# A nanobody against a STAS domain protein

Our target was a putative NTP binding protein from Gammaproteobacteria, containing a STAS domain.

Target sequence: MSGLNIIDKGAGHYLVEGDLTFATIDKQTVKSLSFLTAYKEITLDLGQVRNTDSAGLALMIEWIKYCRAKRTLLRFSNVPKQLLSMARLSGFDQDAHFAVHLG

Starting nanobody, numbered sequentially: QVQLQESGGGLVQAGGSLRLSCAASGYTSSIEVMGWYRQAPGKEREFVAAIFRSGIPRYADSVKGRFTISRDNAKNTVYLQMNSLKPEDTAVYYCAALSLGDDDKEYWGQGTQVTVSS

Backbone model:
């Protein structure tokens, strides 16, 4: 069973739930980006993400890059402590291109 | 628990090179990120470079093109190759690691001094 779901809650709000890891992120997950252009403003709520690793952070970065290219306003909410720690320890929290999306 | 031991620091002339090592021991299987920070006297500790378990590196803008981070999985060791050193690179360099699977546990080494003279 896939342990990762992205649920459209309406009005540009999506709930990400399950694991955001190497085990749950596959080629299709990385390529399925069209939902990020369904609204002009998108909030990805990560409050139901249970486990994450560096694959999760990499996917968030890809989502940010895609939304910038498509001029979608992207925000993350309820970012898990694990992702914040990885971002901080790897210097992403000081990179202006990415830090504005984590708030 | 994880222990981190830095080595390779020292005194070098501007334009020279040094290679720092950080050996991880203990329960290392859940380490997701390892990296280097530095702190000069009177300044805040700043990010230098990090490498993810996947092998993907990240660098601070101030060191891109001069520093290279790499890892040896068999030895649980991360290296920082520092080329074209400048006096501004003078600092204590700290190795850090983030272990996942438990609460976010950060581990830090004791630091190694790098001094770049003109």
């Amino acid at each position: 069973m896939s342990g990762l779901n992205i649920i459209d809650k309406g009005a540009g709000h999506y709930l990400v739930e399950g694991d955001l890891t190497f085990a749950t992120i596959d080629k299709q997950t990385v390529k399925s980006l069209s939902f990020l252009t369904a609204y002009k403003e998108i909030t990805l709520d990560l409050g139901q993400v249970r486990n994450t690793d560096s694959a999760g952070l990499a996917l968030m970065i890809e989502w940010i890059k895609y939304c910038r290219a498509k001029r979608t306003l992207l925000r993350f909410s309820n970012v898990p402590k694990q992702l914040l720690s990885m971002a901080r320890l790897s210097g992403f929290d000081q990179d202006a291109h990415f830090a504005v999306h984590l708030g | 628990q994880v222990q981190l031991q830095e080595s390779g620091g020292g005194l070098v002339q501007a334009g020279g090179s040094l290679r720092l090592s950080c050996a991880a021991s203990g329960y290392t299987s859940s380490i997701e990120v390892m990296g280097w920070y530095r702190q000069a006297p009177g300044k805040e500790r700043e990010f230098v470079a990090a490498i993810f378990r996947s092998g993907i590196p990240r660098y601070a803008d101030s060191v891109k093109g001069r520093f290279t981070i790499s890892r040896d999985n068999a030895k649980n060791t991360v290296y920082l190759q520092m080329n074209s050193l400048k006096p501004e690179d003078t600092a204590v360099y700290y190795c850090a690691a983030l272990s996942l699977g438990d609460d976010d546990k950060e581990y830090w080494g004791q630091g190694t001094q790098v001094t770049v003279s003109s």

All structures here were modeled, and the effects on binding are estimates that no experiment has tested.

## CDR1, CDR2 and the patch around target S54

We begin with three replacements in the binder: E32G, F52Y and A97K. E32 hydrogen-bonded to target S54, F52 lay against target S54, L57 and S90, and A97 grazed target L89. The variant was a far poorer predicted binder, so the starting design remained the incumbent. It could not be placed reliably on the target. Glycine cannot make glutamate's side-chain hydrogen bonds, which may have mattered, but we cannot separate the three changes.

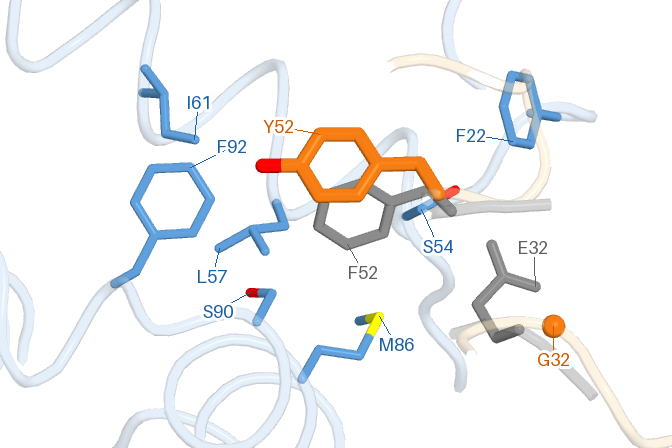
F52Y and E32G are overlaid on the earlier pose, with old side chains gray, new ones orange, and target residues, including S54, L57 and S90, blue. Only one of the repeated predictions is pictured each time, with dashes for its possible hydrogen bonds; only those that persist from model to model count as bonds in the text.

Next came R53H, S54L and A97F. Binder R53 had no steady partner, while binder S54 and A97 brushed target F22 and L89, respectively. Predicted affinity was lower, and the set was dropped. The pose was uncertain, so crowding by leucine or phenylalanine is only a guess.

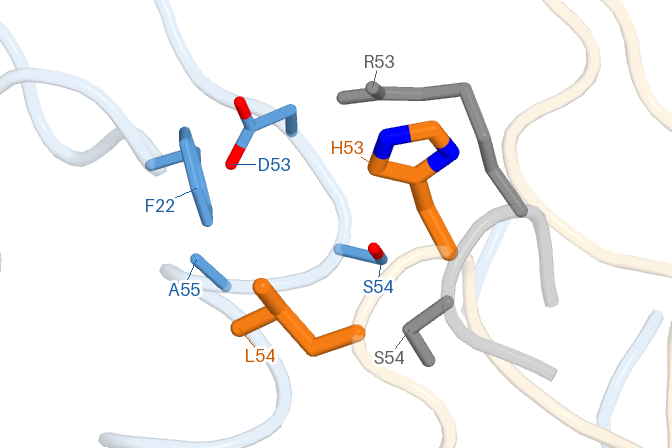
Binder replacements S54L and R53H appear with target F22, D53, S54 and A55.

The following step made S54V alone, at the binder serine that skimmed target F22. This design outperformed the start in silico and became the incumbent. Valine settled against F22, while binder V33 gained contact with target M86, and binder F52 with target A58 and I61. A compact hydrophobic group probably suited the aromatic ring and helped seat its neighbors.

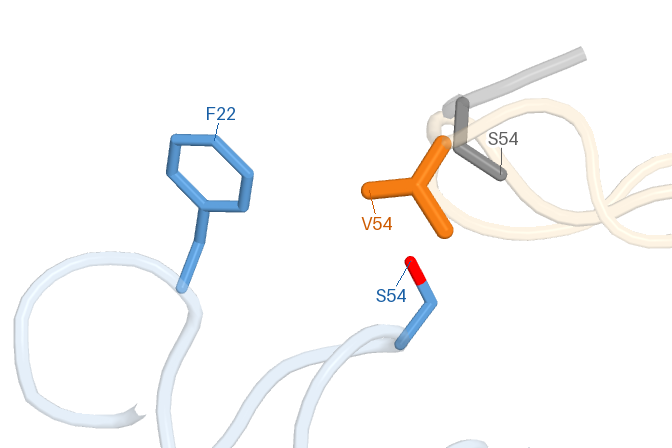
Binder replacement S54V is shown beside target F22 and S54.

## The loops facing target M86 and L89

Now consider R53L, I56V and L98Y. R53 and I56 lightly touched target S54 and A58, respectively, and L98 in CDR3 rested on target S85 and M86. Predicted affinity was higher, and all three were kept. The new residues had the same partners, but binder E32 added a backbone hydrogen bond to target S54 and contact with M86, and binder L100 reached target D53. Binder D61 no longer sat near the like charge of target D95, although a salt bridge to D95 and a hydrogen bond to target Q94 disappeared. The benefit may have come from a shift of the whole interface.

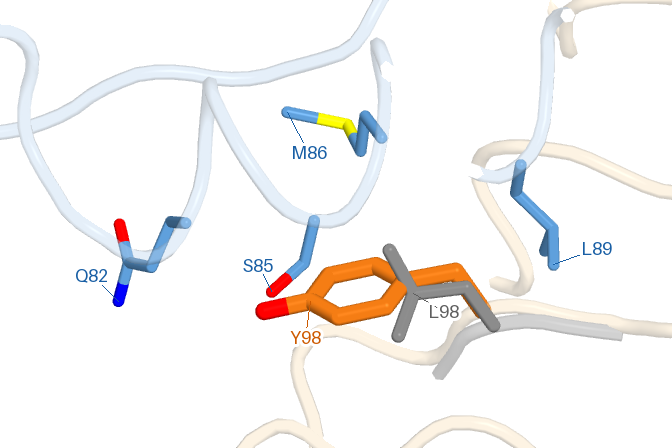
L98Y is shown with target Q82, S85, M86 and L89.

E32N replaced the CDR1 glutamate that bonded to target S54 and touched target M86 and D53, despite sharing D53's negative charge. The result was expected to be a much weaker binder and was discarded. Asparagine preserved the hydrogen bonds and removed the charge, but lost contact with D53. Reach may have mattered more here than relief from repulsion.

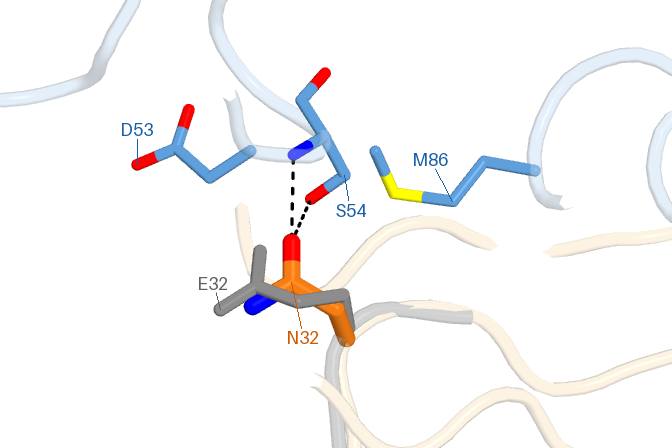
E32N appears with target D53, S54 and M86.

A97L enlarged the alanine at the fringe of target L89. Predicted affinity was about the same, and alanine stayed. Leucine also made only glancing contact, so its bulk apparently added little to the interface.

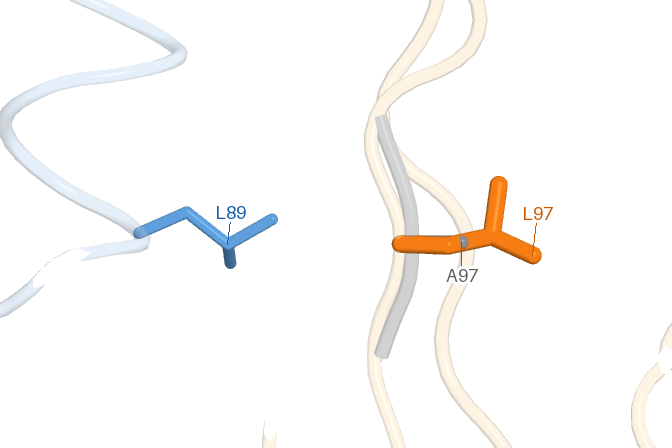
A97L is drawn beside target L89.

Then came L53S, R58T and Y98D. L53 grazed target S54, R58 leaned on target F92, and Y98 covered target S85 and M86. This combination greatly underperformed the incumbent in silico and was set aside. No dependable pose emerged. Burying an aspartate beside methionine could be costly, though either of the other replacements may have contributed.

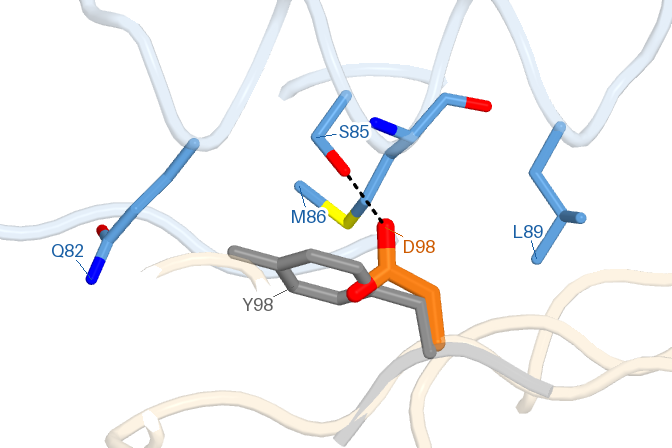
Y98D is shown with target Q82, S85, M86 and L89.

## Across the interface from target F92 to D53

R58K exchanged one positive side chain for another where CDR2 met target F92. It gave a better predicted binder, which became the incumbent. Lysine lay against F92 just as arginine had, so the contacts do not explain the gain.

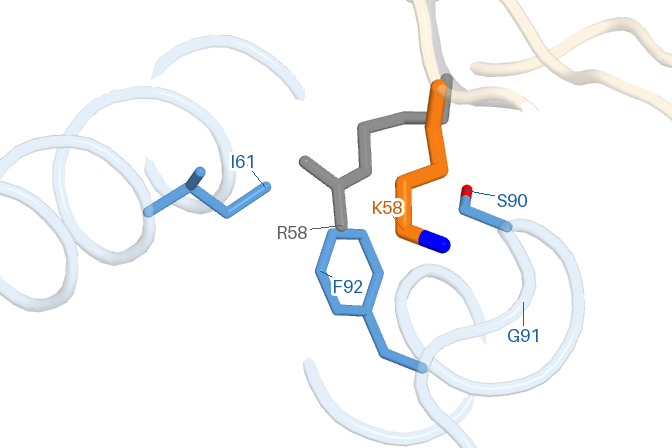
R58K appears among target I61, S90, G91 and F92.

With E32Q we return to the glutamate contacting target D53, S54 and M86. Predicted affinity was lower, so glutamate stayed. Glutamine held the same partners and hydrogen bonds, but binder V54 lost contact with target A55. Glutamine's greater length may explain why this setback was smaller than asparagine's.

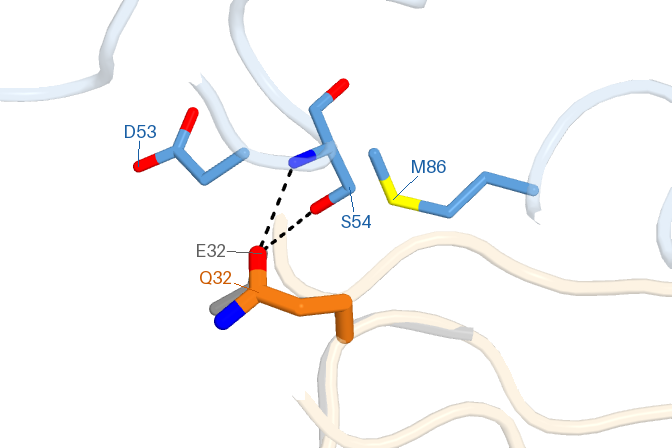
E32Q is drawn with target D53, S54 and M86.

The next step combined E32D, V54G, Y98L and D103S. E32 bonded to target S54, V54 touched target F22 and A55, Y98 met target S85 and M86, and D103 had no consistent contact. The variant, a far poorer predicted binder, was not kept. Without a trustworthy pose, we can only suspect that shortening several contacting side chains removed too much packing.

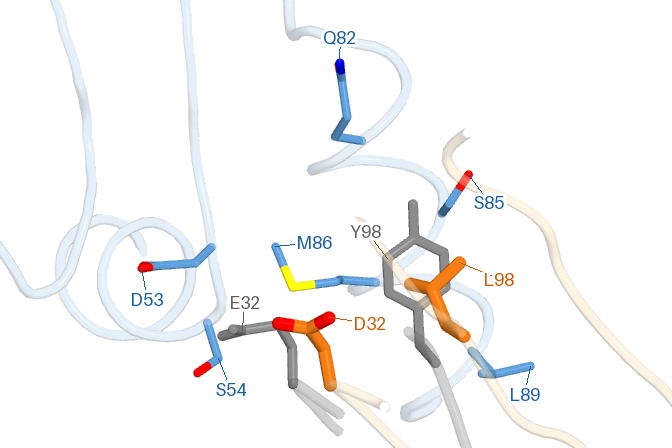
Y98L and E32D appear with target residues including D53, S54, S85 and M86.

Another combination followed: E32Q, F52L, L53K and Y98L. E32 and Y98 had the partners just described, F52 spanned target S54, L57, A58, I61 and S90, and L53 brushed target S54. This design was expected to be a stronger binder, and all four replacements went forward.

Q32 retained hydrogen bonds to target S54, L52 touched only target S54 and L57, and K53 and L98 matched their predecessors' contacts. Binder V33 gained target L89 and S90. Binder V54 left target F22 and formed a backbone hydrogen bond to target S54, while binder L100 left target D53. Perhaps the smaller residue at 52 let the loops settle differently. Notice that E32Q had been unfavorable alone, so its companions either altered its effect or outweighed it.

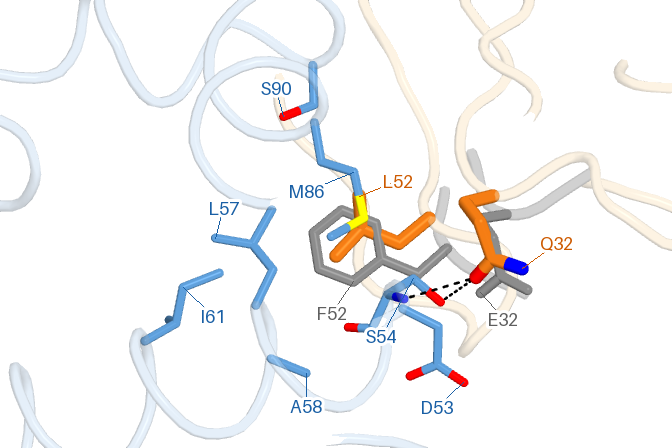
F52L and E32Q are shown with target residues including D53, S54, L57 and I61.

## CDR2 and CDR3, from target F92 to Q82

From there, the next replacements were V56F, L98Q and D104N. V56 sat against target F92, L98 against target S85 and M86, and D104 hydrogen-bonded to target Q82. Predicted affinity was much lower, and the incumbent stood. F56 met target A58, I61 and E62 instead, Q98 hydrogen-bonded to target S85 and M86, and N104 merely grazed S85. Binder A96 and L100 lost their respective contacts with target L89 and Q82, and binder V54 lost its backbone bond. The new hydrogen bonds apparently could not repay those losses.

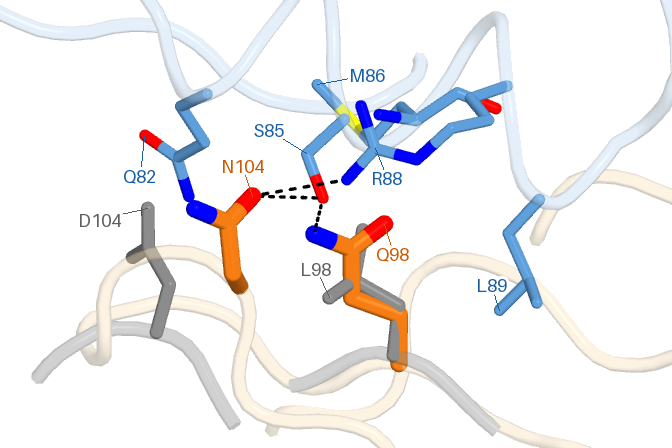
L98Q and D104N appear with target Q82, S85, M86, R88 and L89.

K53R, K58R and D104E each preserved a charge. K53 skimmed target S54, K58 by now touched target G91 and F92 and formed a salt bridge with D95, and D104 bonded to target Q82. The variant underperformed in silico and was dropped. R58 contacted target I61, S90 and F92 but lacked the salt bridge, E104 bonded to target S85 instead, and R53 stayed peripheral. The longer side chains may have fitted the original polar partners less well.

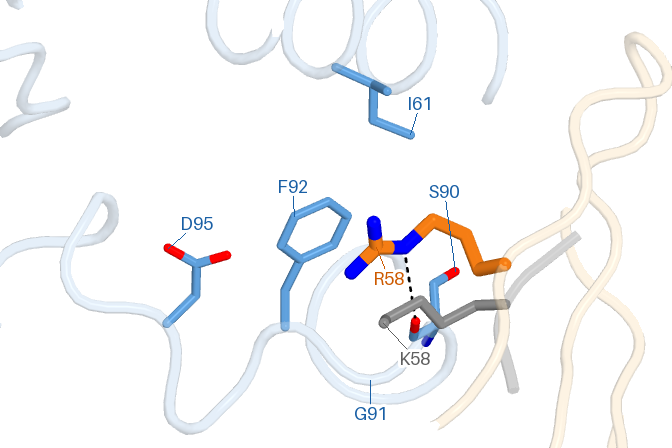
K58R is drawn with target I61, S90, G91, F92 and D95.

Now take V54Q, V56D, A96L and D104Y. V54 lay on target S54 and A55, V56 on target F92 and A96 on target L89, while D104 bonded to target Q82. Together they made a much poorer predicted binder, and none was retained. Q54 touched target F22 and bonded to target S54, L96 still met L89, and Y104 lay on target S85. However, D56 lost F92, and binder V33 lost target L89 and S90. Disrupted hydrophobic packing is a plausible cause.

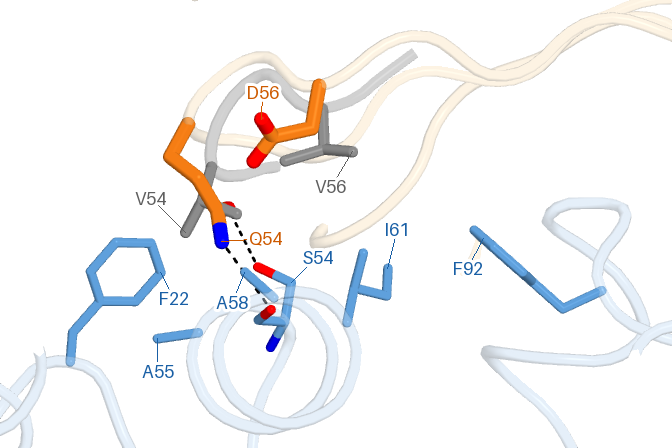
V54Q and V56D appear with target residues including F22, S54, A58 and F92.

L100E changed the CDR3 leucine resting on target Q82 and M86. The design was expected to be a weaker binder, so leucine remained. Glutamate lost M86 and scarcely reached Q82, and binder D104's hydrogen bond to Q82 vanished. A charged group probably made a poor cover for methionine.

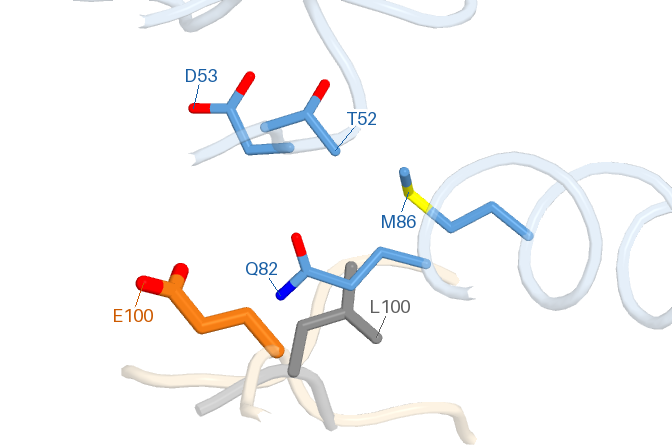
L100E is shown with target T52, D53, Q82 and M86.

A97V revisited the alanine that just reached target L89. Predicted affinity was essentially unchanged, and the incumbent stayed. Like leucine earlier, valine hardly engaged L89, suggesting that this position offered little extra packing.

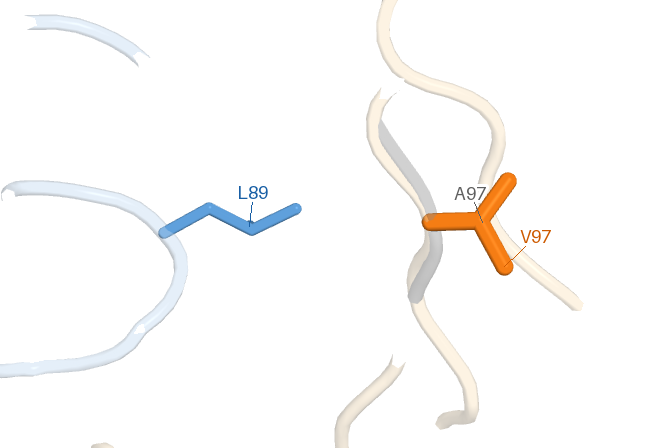
A97V is drawn next to target L89.

## The whole interface

The best design carried E32Q, F52L, R53K, S54V, I56V and R58K, with position 98 back at leucine. It was a far better predicted binder than the start, and its interface was modeled with confidence.

Final sequence: QVQLQESGGGLVQAGGSLRLSCAASGYTSSIQVMGWYRQAPGKEREFVAAILKVGVPKYADSVKGRFTISRDNAKNTVYLQMNSLKPEDTAVYYCAALSLGDDDKEYWGQGTQVTVSS

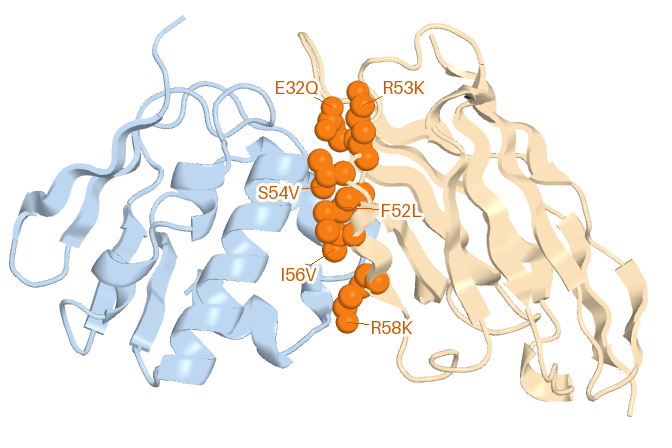
The final complex shows the target in pale blue and the binder in pale orange, with side chains that differ from the start as orange spheres.

So what does this target want? The predictions favored a hydrophobic center, with binder V33, L98 and L100 over target M86, and binder V33, Y37, A96 and W108 around target L89. In CDR2, they favored modest nonpolar side chains at 52, 54 and 56 and lysine at 58, although only the gains from V54 and K58 were isolated.

Polar contacts completed the modeled site. Binder position 32 did best with a side chain long enough to touch target D53 while bonding to target S54. Binder K58 paired with target D95, D104 with target Q82 and E106 with target R88, while binder Y37 bonded to the target backbone. Neither Y37 nor E106 was varied.

The predictions argued against shortening binder residue 32 or placing an acid at 100. Less directly, the combined replacements argued against polar residues at 98 and bulky or acidic ones at 56. Extra hydrogen bonds were not favored when they came at the expense of existing packing.